# Fitting a minibinder to 4a-hydroxytetrahydrobiopterin dehydratase

The binder covers a surface formed by the target's N-terminal tail, the helix that follows it, and a second helix from near the other end of the chain. Here nonpolar side chains lie among polar and charged ones. The target is 4a-hydroxytetrahydrobiopterin dehydratase from Burkholderiales, and its partner is a helical minibinder of 94 residues.

Target sequence: MKLQPTDVQLAMTSLTGWTLDTHAQHHTPCLSKSWALPSFEAAVTRFNQIAQLAQAQDHHPEVLSSYTQLQVRIWTHDAAGLTHKDFTLAQAIDQLSTTP

Starting binder: SSEKFGEAYGERARKLYELIIEHPEVFERLAKELRKSKKSSDKKIEILRKELRKNGIDIEKELGLKEEEIENRAGIVVLNLENSSFLKEVLASR

Structure prediction before any mutation:
């Protein structure tokens, strides 16, 4: 069961630097955030940190990696939209950003 | 104010605002517990609902939630309480 639009608006206030987007291929709302890391190694490290969080929460994002650029998109596939699990993962990822 | 909060985030958010203002110490204790917990999101939702019910608060009825909405809305409440800025801003505006 996906969140209502006003629920999404409130939940977005708990995140930093995430945008609400529409996935071009799946046509669903998704949370999106991008990083330009200082090196390829930093991008790999950030991806591995995100992967560990996703595995611990059993909720997995779409990740696009191109050299030092990393983009994450999060949505709940079987809800065809956003659920609290999407925001829980996004918030955990934000905590990585504040803990260098 | 609750009216401005409802205009921005909807009636359910307005009701949550009012509930926090009516029970500030309950939500402050709950927020501290949730922020220190390393449990899964499902377990944190259980903690939220159980602790509120112990204090006479049925969040499903207070927010007017259908059964299929309960997990999602309780999960958003957990996220809001884990965000220390949210609770501080609500209580400062009372």
């Amino acid at each position: 069961m996906k969140l209502q639009p006003t629920d999404v608006q409130l939940a977005m206030t708990s995140l930093t630097g995430w945008t609400l987007d529409t996935h071009a291929q799946h046509h669903t709302p998704c949370l999106s955030k991008s990083w330009a890391l200082p090196s390829f190694e930093a991008a790999v490290t950030r991806f591995n940190q995100i992967a560990q969080l996703a595995q611990a929460q059993d909720h997995h994002p779409e990740v696009l990696s191109s050299y030092t650029q990393l983009q994450v998109r999060i949505w709940t596939h079987d809800a065809a939209g956003l659920t609290h699990k999407d925001f829980t993962l996004a918030q955990a990822i934000d905590q990585l950003s504040t803990t260098p | 104010s609750s009216e401005k909060f409802g205009e921005a985030y909807g009636e359910r958010a307005r009701k949550l605002y009012e509930l926090i203002i009516e029970h500030p110490e309950v939500f402050e204790r709950l927020a501290k517990e949730l922020r220190k917990s390393k449990k899964s999101s499902d377990k944190k939702i259980e903690i939220l609902r159980k602790e509120l019910r112990k204090n006479g608060i049925d969040i499903e009825k207070e927010l007017g939630l259908k059964e299929e909405e309960i997990e999602n809305r309780a999960g958003i409440v957990v996220l809001n309480l884990e965000n220390s800025s949210f609770l501080k801003e609500v209580l400062a505006s009372r």

All structures and binding effects here come from computation, not from experiment. Edits are always to the binder, and each design is made from and compared with the working design, meaning the best one so far.

## Along the binder's sixth helix

Does L79A damage the interface? Yes, predicted binding suffers greatly. Binder L79 lies against the target's F87, T88 and Q91, and with alanine there the complex cannot be modelled reliably. A methyl group probably leaves too much of that patch uncovered, so leucine stays.

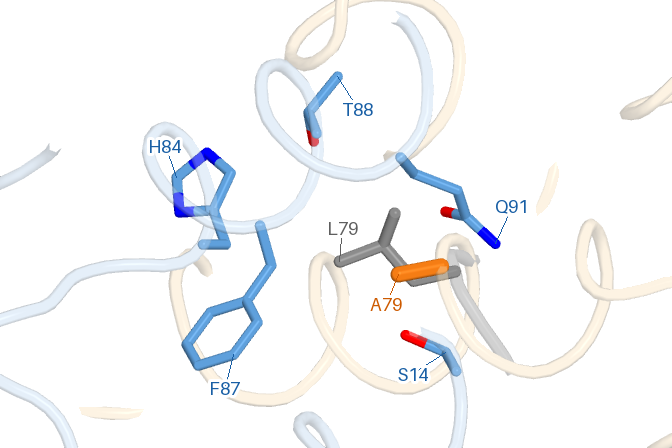
L79A beside target F87, T88 and Q91, with the old side chain gray, the new one orange and target residues blue. In every panel, a dashed line is a polar contact in that particular model; the discussion ignores those that don't recur across predictions.

Is it true that N80L leaves binding unaffected? No, binding is predicted to rise. The asparagine only grazes the target's L10, whereas leucine settles against it, and binder E71 gains a hydrogen bond to target H84. A nonpolar neighbor plausibly suits L10 better than an amide does. N80L joins the working design.

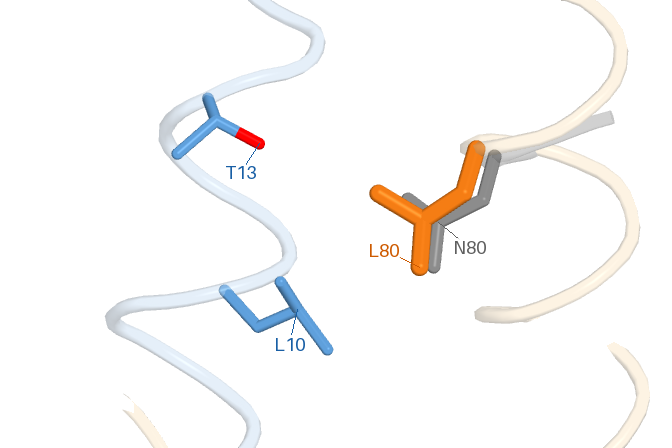
N80L with target L10 and T13.

Is G75N enhancing, neutral or detrimental for predicted affinity? Detrimental. Asparagine presses against the target's H84, which glycine hardly reaches, and binder I76 and N83 pick up contacts. However, binder S41 loses its hydrogen bond to H84, and binder E68 and N72 lose their packing with target M1 and T83, respectively. The added bulk may shift how the helix sits, and glycine is retained.

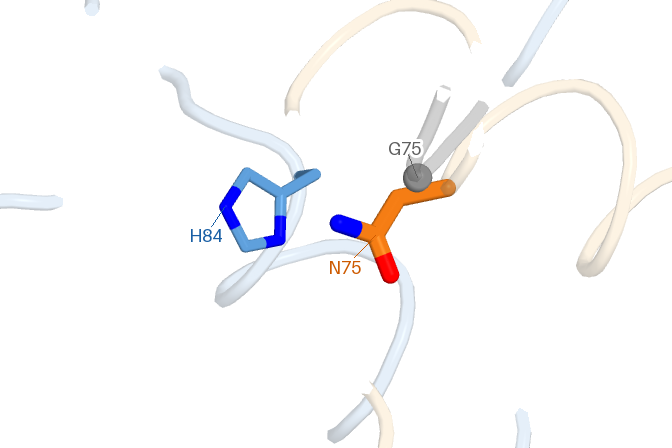
G75N next to target H84.

R73Y: keep or toss? Keep; predicted binding improves greatly. Arginine forms a salt bridge with the target's D7. Tyrosine still rests against D7, while R12, on the binder's second helix, takes over the salt bridge and hydrogen-bonds to target Q4. The gain may come from this division of labor, with a ring covering the surface and another residue supplying the charge. The working design now carries N80L and R73Y.

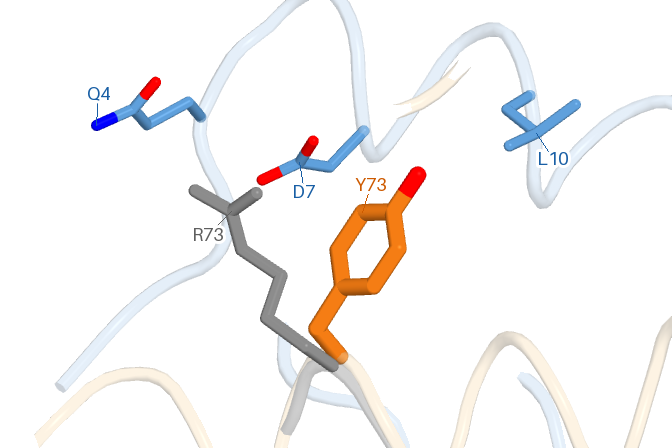
R73Y among target Q4, D7 and L10.

## Around the target's S14, F87 and T88

Does S41Q harm the interface? No, binding likely holds at about the same level. On the binder's fourth helix, serine skims the target's H84 and T88, while the longer glutamine leans on T88 and hydrogen-bonds to it. That bond may only repay the cost of displacing water and ordering a flexible side chain. Serine stays.

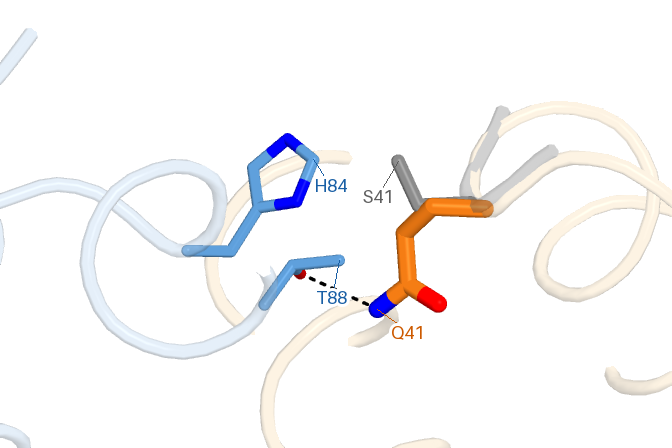
S41Q with target H84 and T88.

Would N83K leave binding as it is? Yes, it is predicted to be essentially unaffected. Asparagine, in a binder loop, brushes the target's T13 and S14, and lysine makes fuller contact with S14. Touching such a small polar residue probably adds little, and the edit is not carried forward.

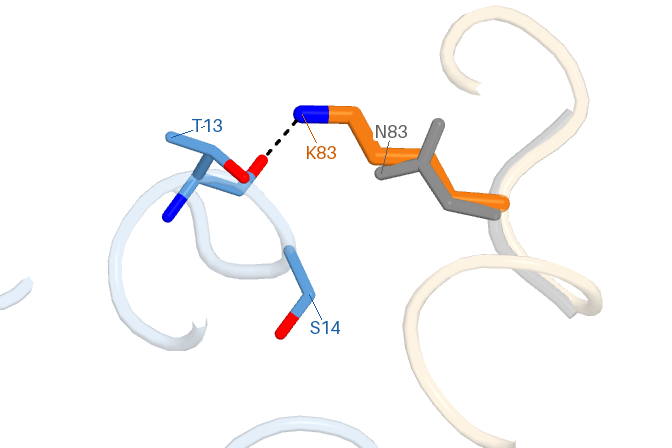
N83K near target T13 and S14.

How does L79I rate: enhancing, neutral or detrimental? Neutral, by prediction. Isoleucine preserves the contacts with target F87 and T88 and the backbone hydrogen bond to Q91, while its side chain meets target H84 in place of Q91. Set beside the alanine result, this suggests that nonpolar bulk matters more here than exact branching. The working design keeps leucine.

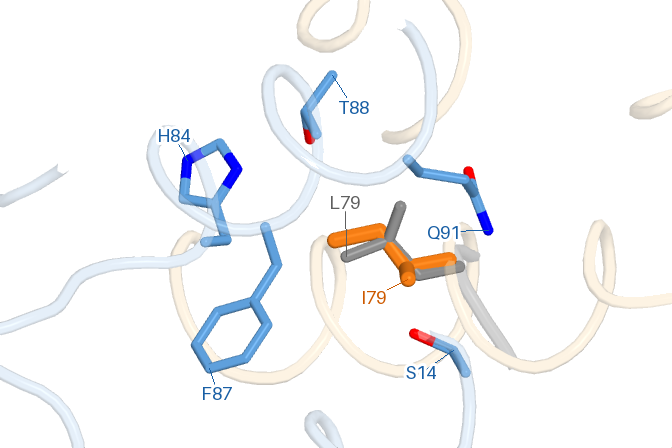
L79I with target H84, F87, T88 and Q91.

## Between the target's N-terminal tail and H84

Is I76W one to keep or to toss? Toss; predicted binding worsens sharply. On the binder's sixth helix, isoleucine nestles among the target's L3, A11, H84 and F87. With tryptophan, no dependable bound arrangement emerges, probably because its double ring is too large for the space.

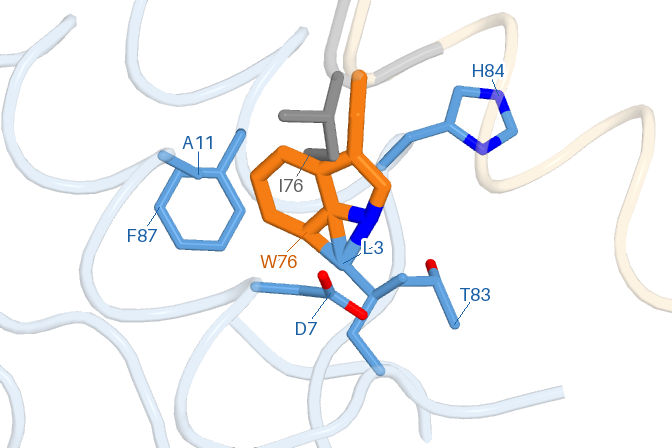
I76W amid target L3, A11, H84 and F87.

Does I76R damage the interface? Yes, binding likely suffers badly. The same isoleucine contacts are at stake, and again the binder cannot be placed with confidence. Although the target's acidic D7 is nearby, a long, charged side chain seems ill suited to this largely nonpolar hollow. Isoleucine stays.

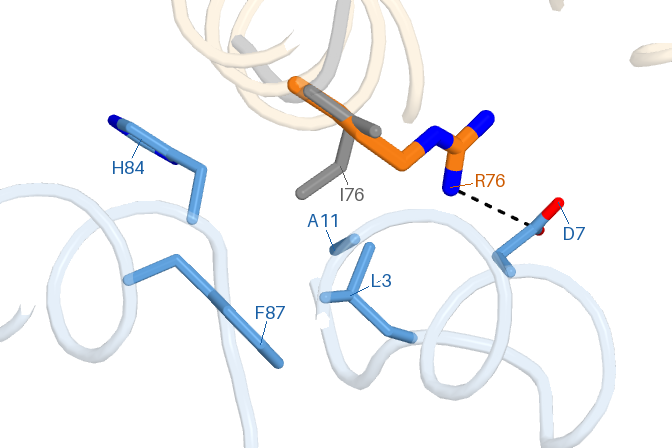
I76R with target L3, D7, A11, H84 and F87.

Is it true that Y9E, N72D and S84E together leave binding unaffected? No, predicted binding drops steeply. On the binder's first helix, glutamate keeps tyrosine's contacts with target Q9 and L10 but loses T13, and binder F5 leaves L10. Binder N72 hydrogen-bonds to the backbone of target M1 and H84; aspartate, which lacks the amide's donor group, holds H84 but loses M1. Binder position 84, in a loop, has no lasting target contact either way. The added negative charge could also hurt, but no single edit can be blamed, and none is kept.

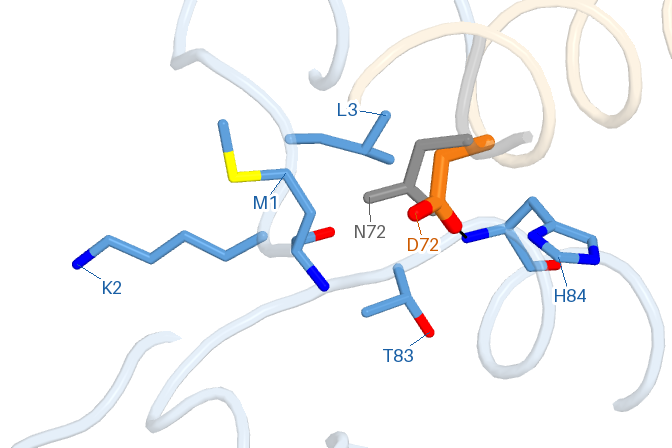
N72D beside target M1, L3, T83 and H84.

Is D42T enhancing, neutral or detrimental? Neutral for modelled affinity. Aspartate, on the binder's fourth helix, only just reaches the target's H84, and threonine makes no persistent contact. There seems to be little to lose here, and the working design is unchanged.

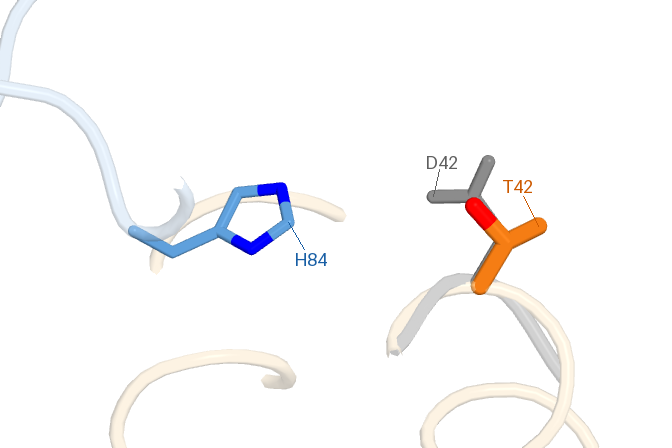
D42T near target H84.

## Across the binder's face and away from it

Y9E, I76L and L80G together: keep or toss? Toss; binding is expected to be far worse. The original residues cover target Q9, L10 and T13 as well as the hollow by L3 and F87, and the edited binder has no trustworthy bound position. Losing a ring, reshaping the side chain in the hollow and loosening a helix with glycine could each contribute, but this design cannot separate them.

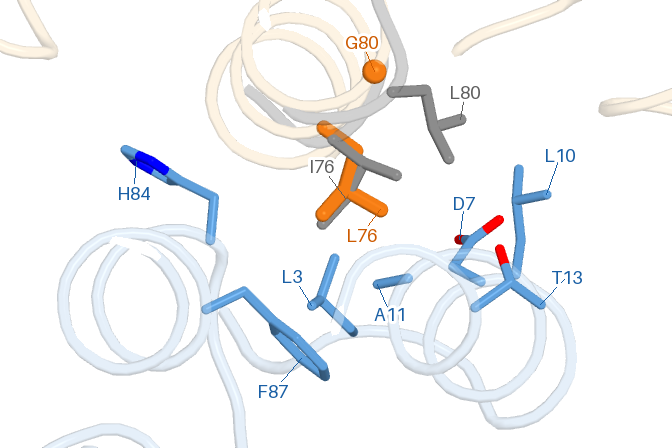
I76L and L80G with target L3, L10, A11, H84 and F87.

Does E28L hurt the interface? No, predicted binding holds about steady. The position is on the binder's third helix, where neither glutamate nor leucine engages the target consistently, which probably explains the indifference. The edit is left out.

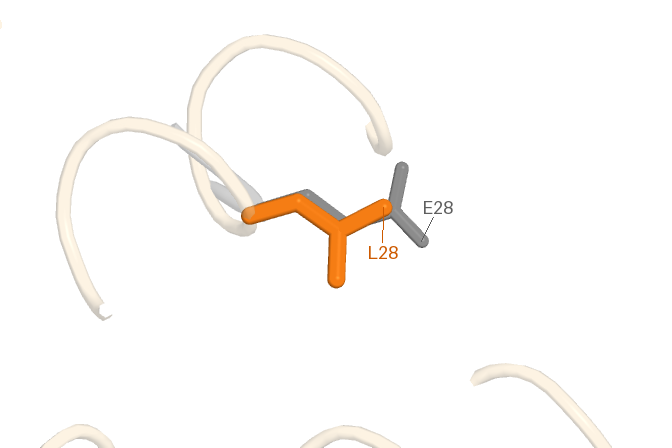
E28L, with no target residue close enough to be drawn.

Would Y9K, E68Q and N72L together leave binding unchanged? No, a large fall is predicted. Lysine still lies along target Q9, L10 and T13, and glutamine, like the glutamate before it, meets target M1. Leucine touches target M1, K2, L3 and T83 but cannot make asparagine's hydrogen bonds to the target backbone. Binder F5 also parts from L10, and binder E71 loses its bond to target H84. Packing may be a poor substitute for those bonds, though N72L is not tested alone. All three edits are dropped.

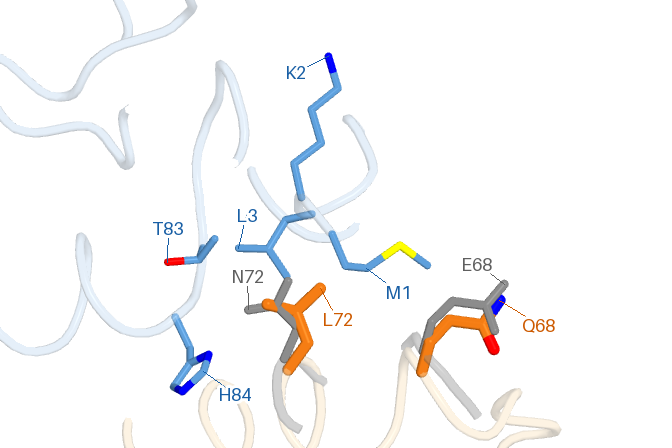
N72L and E68Q with target M1, K2, L3, T83 and H84.

## Around the target's L10

Does L80A count as enhancing, neutral or detrimental? Neutral, according to the prediction. Alanine gives up leucine's contact with target L10 and merely grazes S14, while binder I76 reaches target D7 and binder N83 bonds to the backbone of target T13. These contacts may compensate, or the earlier gain from N80L may owe more to removing asparagine than to adding bulk. Leucine remains in the working design.

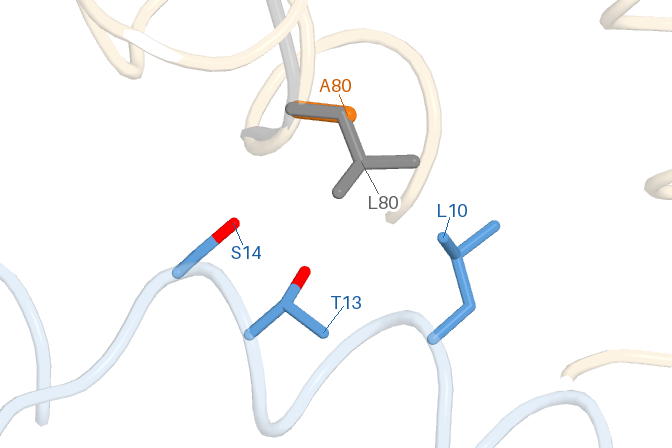
L80A with target L10, T13 and S14.

Keep or toss Y9T? Toss; predicted binding worsens. Tyrosine stretches across the target's Q9, L10 and T13, whereas threonine makes only glancing contact with target T6, and binder F5 loses L10 too. A short side chain apparently cannot span the gap from the binder's first helix.

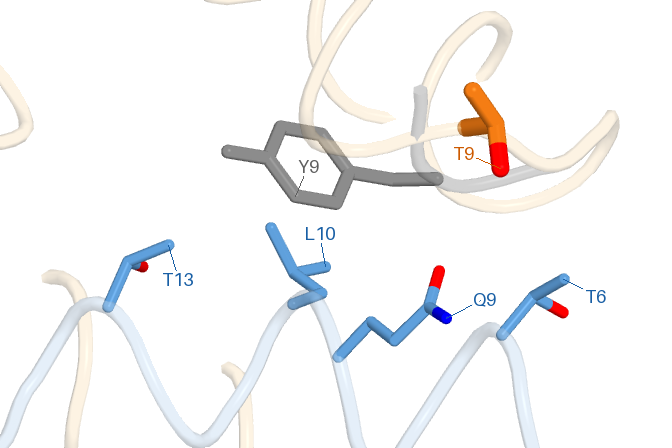
Y9T beside target T6, Q9, L10 and T13.

## The flanks at the target's D7 and Q91

Do E68H, Y73E and L79A together damage the interface? Yes, binding likely suffers severely. Histidine preserves the contact with target M1, but glutamate at 73 puts a negative charge next to target D7, and binder R12 loses its links to D7 and Q4. Alanine keeps the backbone hydrogen bond to target Q91 while forfeiting leucine's packing with F87, T88 and Q91. L79A is harmful alone in the starting binder, and repulsion may add to the damage here. None of the edits is adopted.

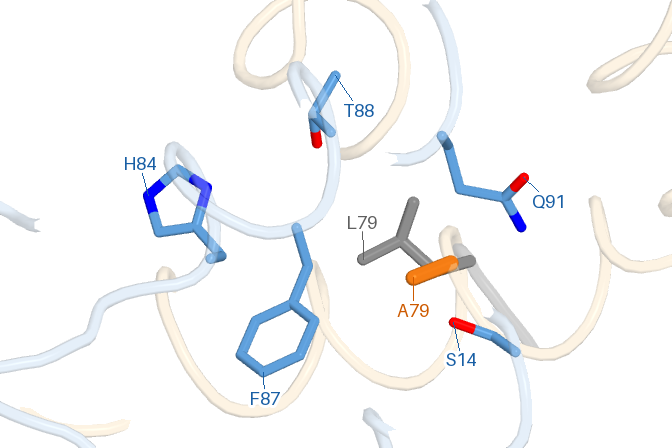
L79A with target H84, F87, T88 and Q91.

Is it true that Y9N, Y73N and E82Y together leave binding unaffected? No, predicted binding drops a long way. The outgoing tyrosines cover target Q9, L10, T13 and D7, while binder E82, at the end of the sixth helix, scarcely meets target Q91. No reliable complex is obtained, so the new contacts are unknown. Losing both rings is a plausible but unisolated cause, and the working design stands.

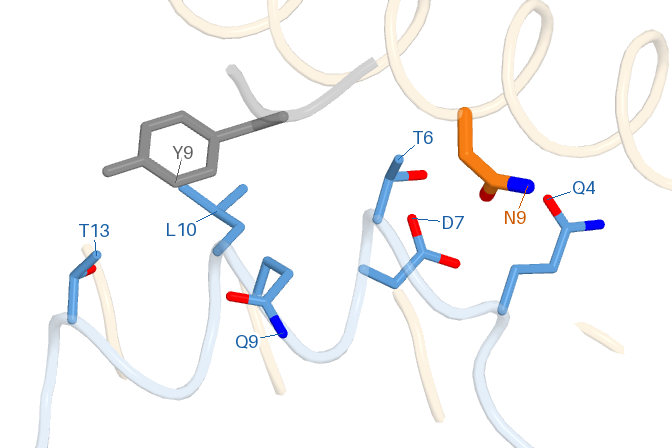
Y9N, with the variant laid onto the earlier design's pose, near target Q9, L10 and T13.

Are A13G, V77I and E82K together enhancing, neutral or detrimental? Enhancing for predicted affinity. On the binder's second helix, glycine loses alanine's faint touch on target L10. On the sixth, neither valine nor isoleucine at 77 has a stable target contact, and lysine at 82 brushes target Q91 much as glutamate does. Binder N83 comes to rest against target S14, but the contacts do not really explain the gain or assign it to one edit. All three are carried forward.

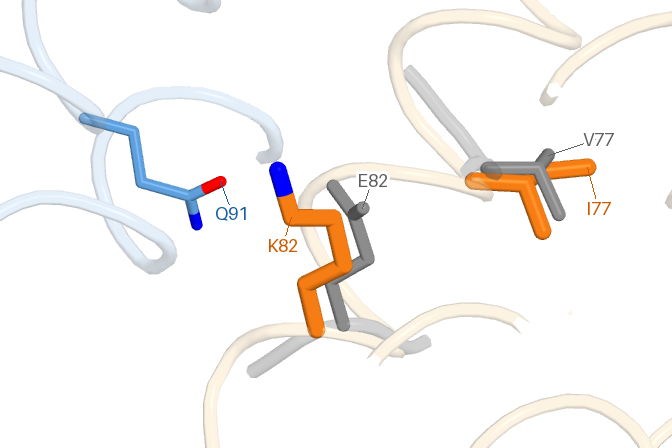
E82K and V77I with target Q91.

## The whole interface

The best design overall carries A13G, R73Y, V77I, N80L and E82K. It is predicted to bind far better than the starting binder, and its interface is modelled with confidence.

Final binder: SSEKFGEAYGERGRKLYELIIEHPEVFERLAKELRKSKKSSDKKIEILRKELRKNGIDIEKELGLKEEEIENYAGIIVLLLKNSSFLKEVLASR

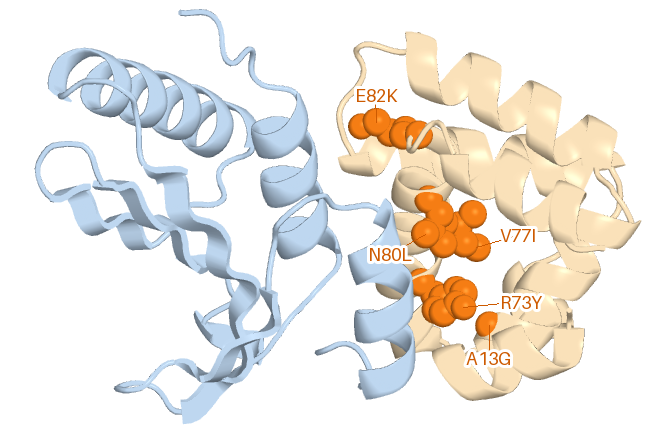
The final complex, with the target pale blue, the binder pale orange and side chains that differ from the start as orange spheres.

What does this target want from a binder? The predictions favor a helix with medium-sized nonpolar side chains at its center: isoleucine at binder position 76, against target L3, A11 and H84, and leucine or isoleucine at 79, over target F87, T88 and Q91. At binder position 80, leucine does better than asparagine, and alanine serves about as well as leucine.

Around that center, they favor tyrosine at binder position 9, covering target L10 alongside binder F5, and tyrosine at 73 against target D7, with binder R12 providing the salt bridge. Binder N72 appears worth keeping for its hydrogen bonds to the target backbone, though that evidence comes only from combined edits.

They disfavor tryptophan or arginine at binder position 76, alanine at 79, threonine at 9, asparagine in place of glycine at 75 and, less certainly, a negative charge facing target D7. Added contacts from glutamine at binder position 41 or lysine at 83 bring no clear predicted benefit.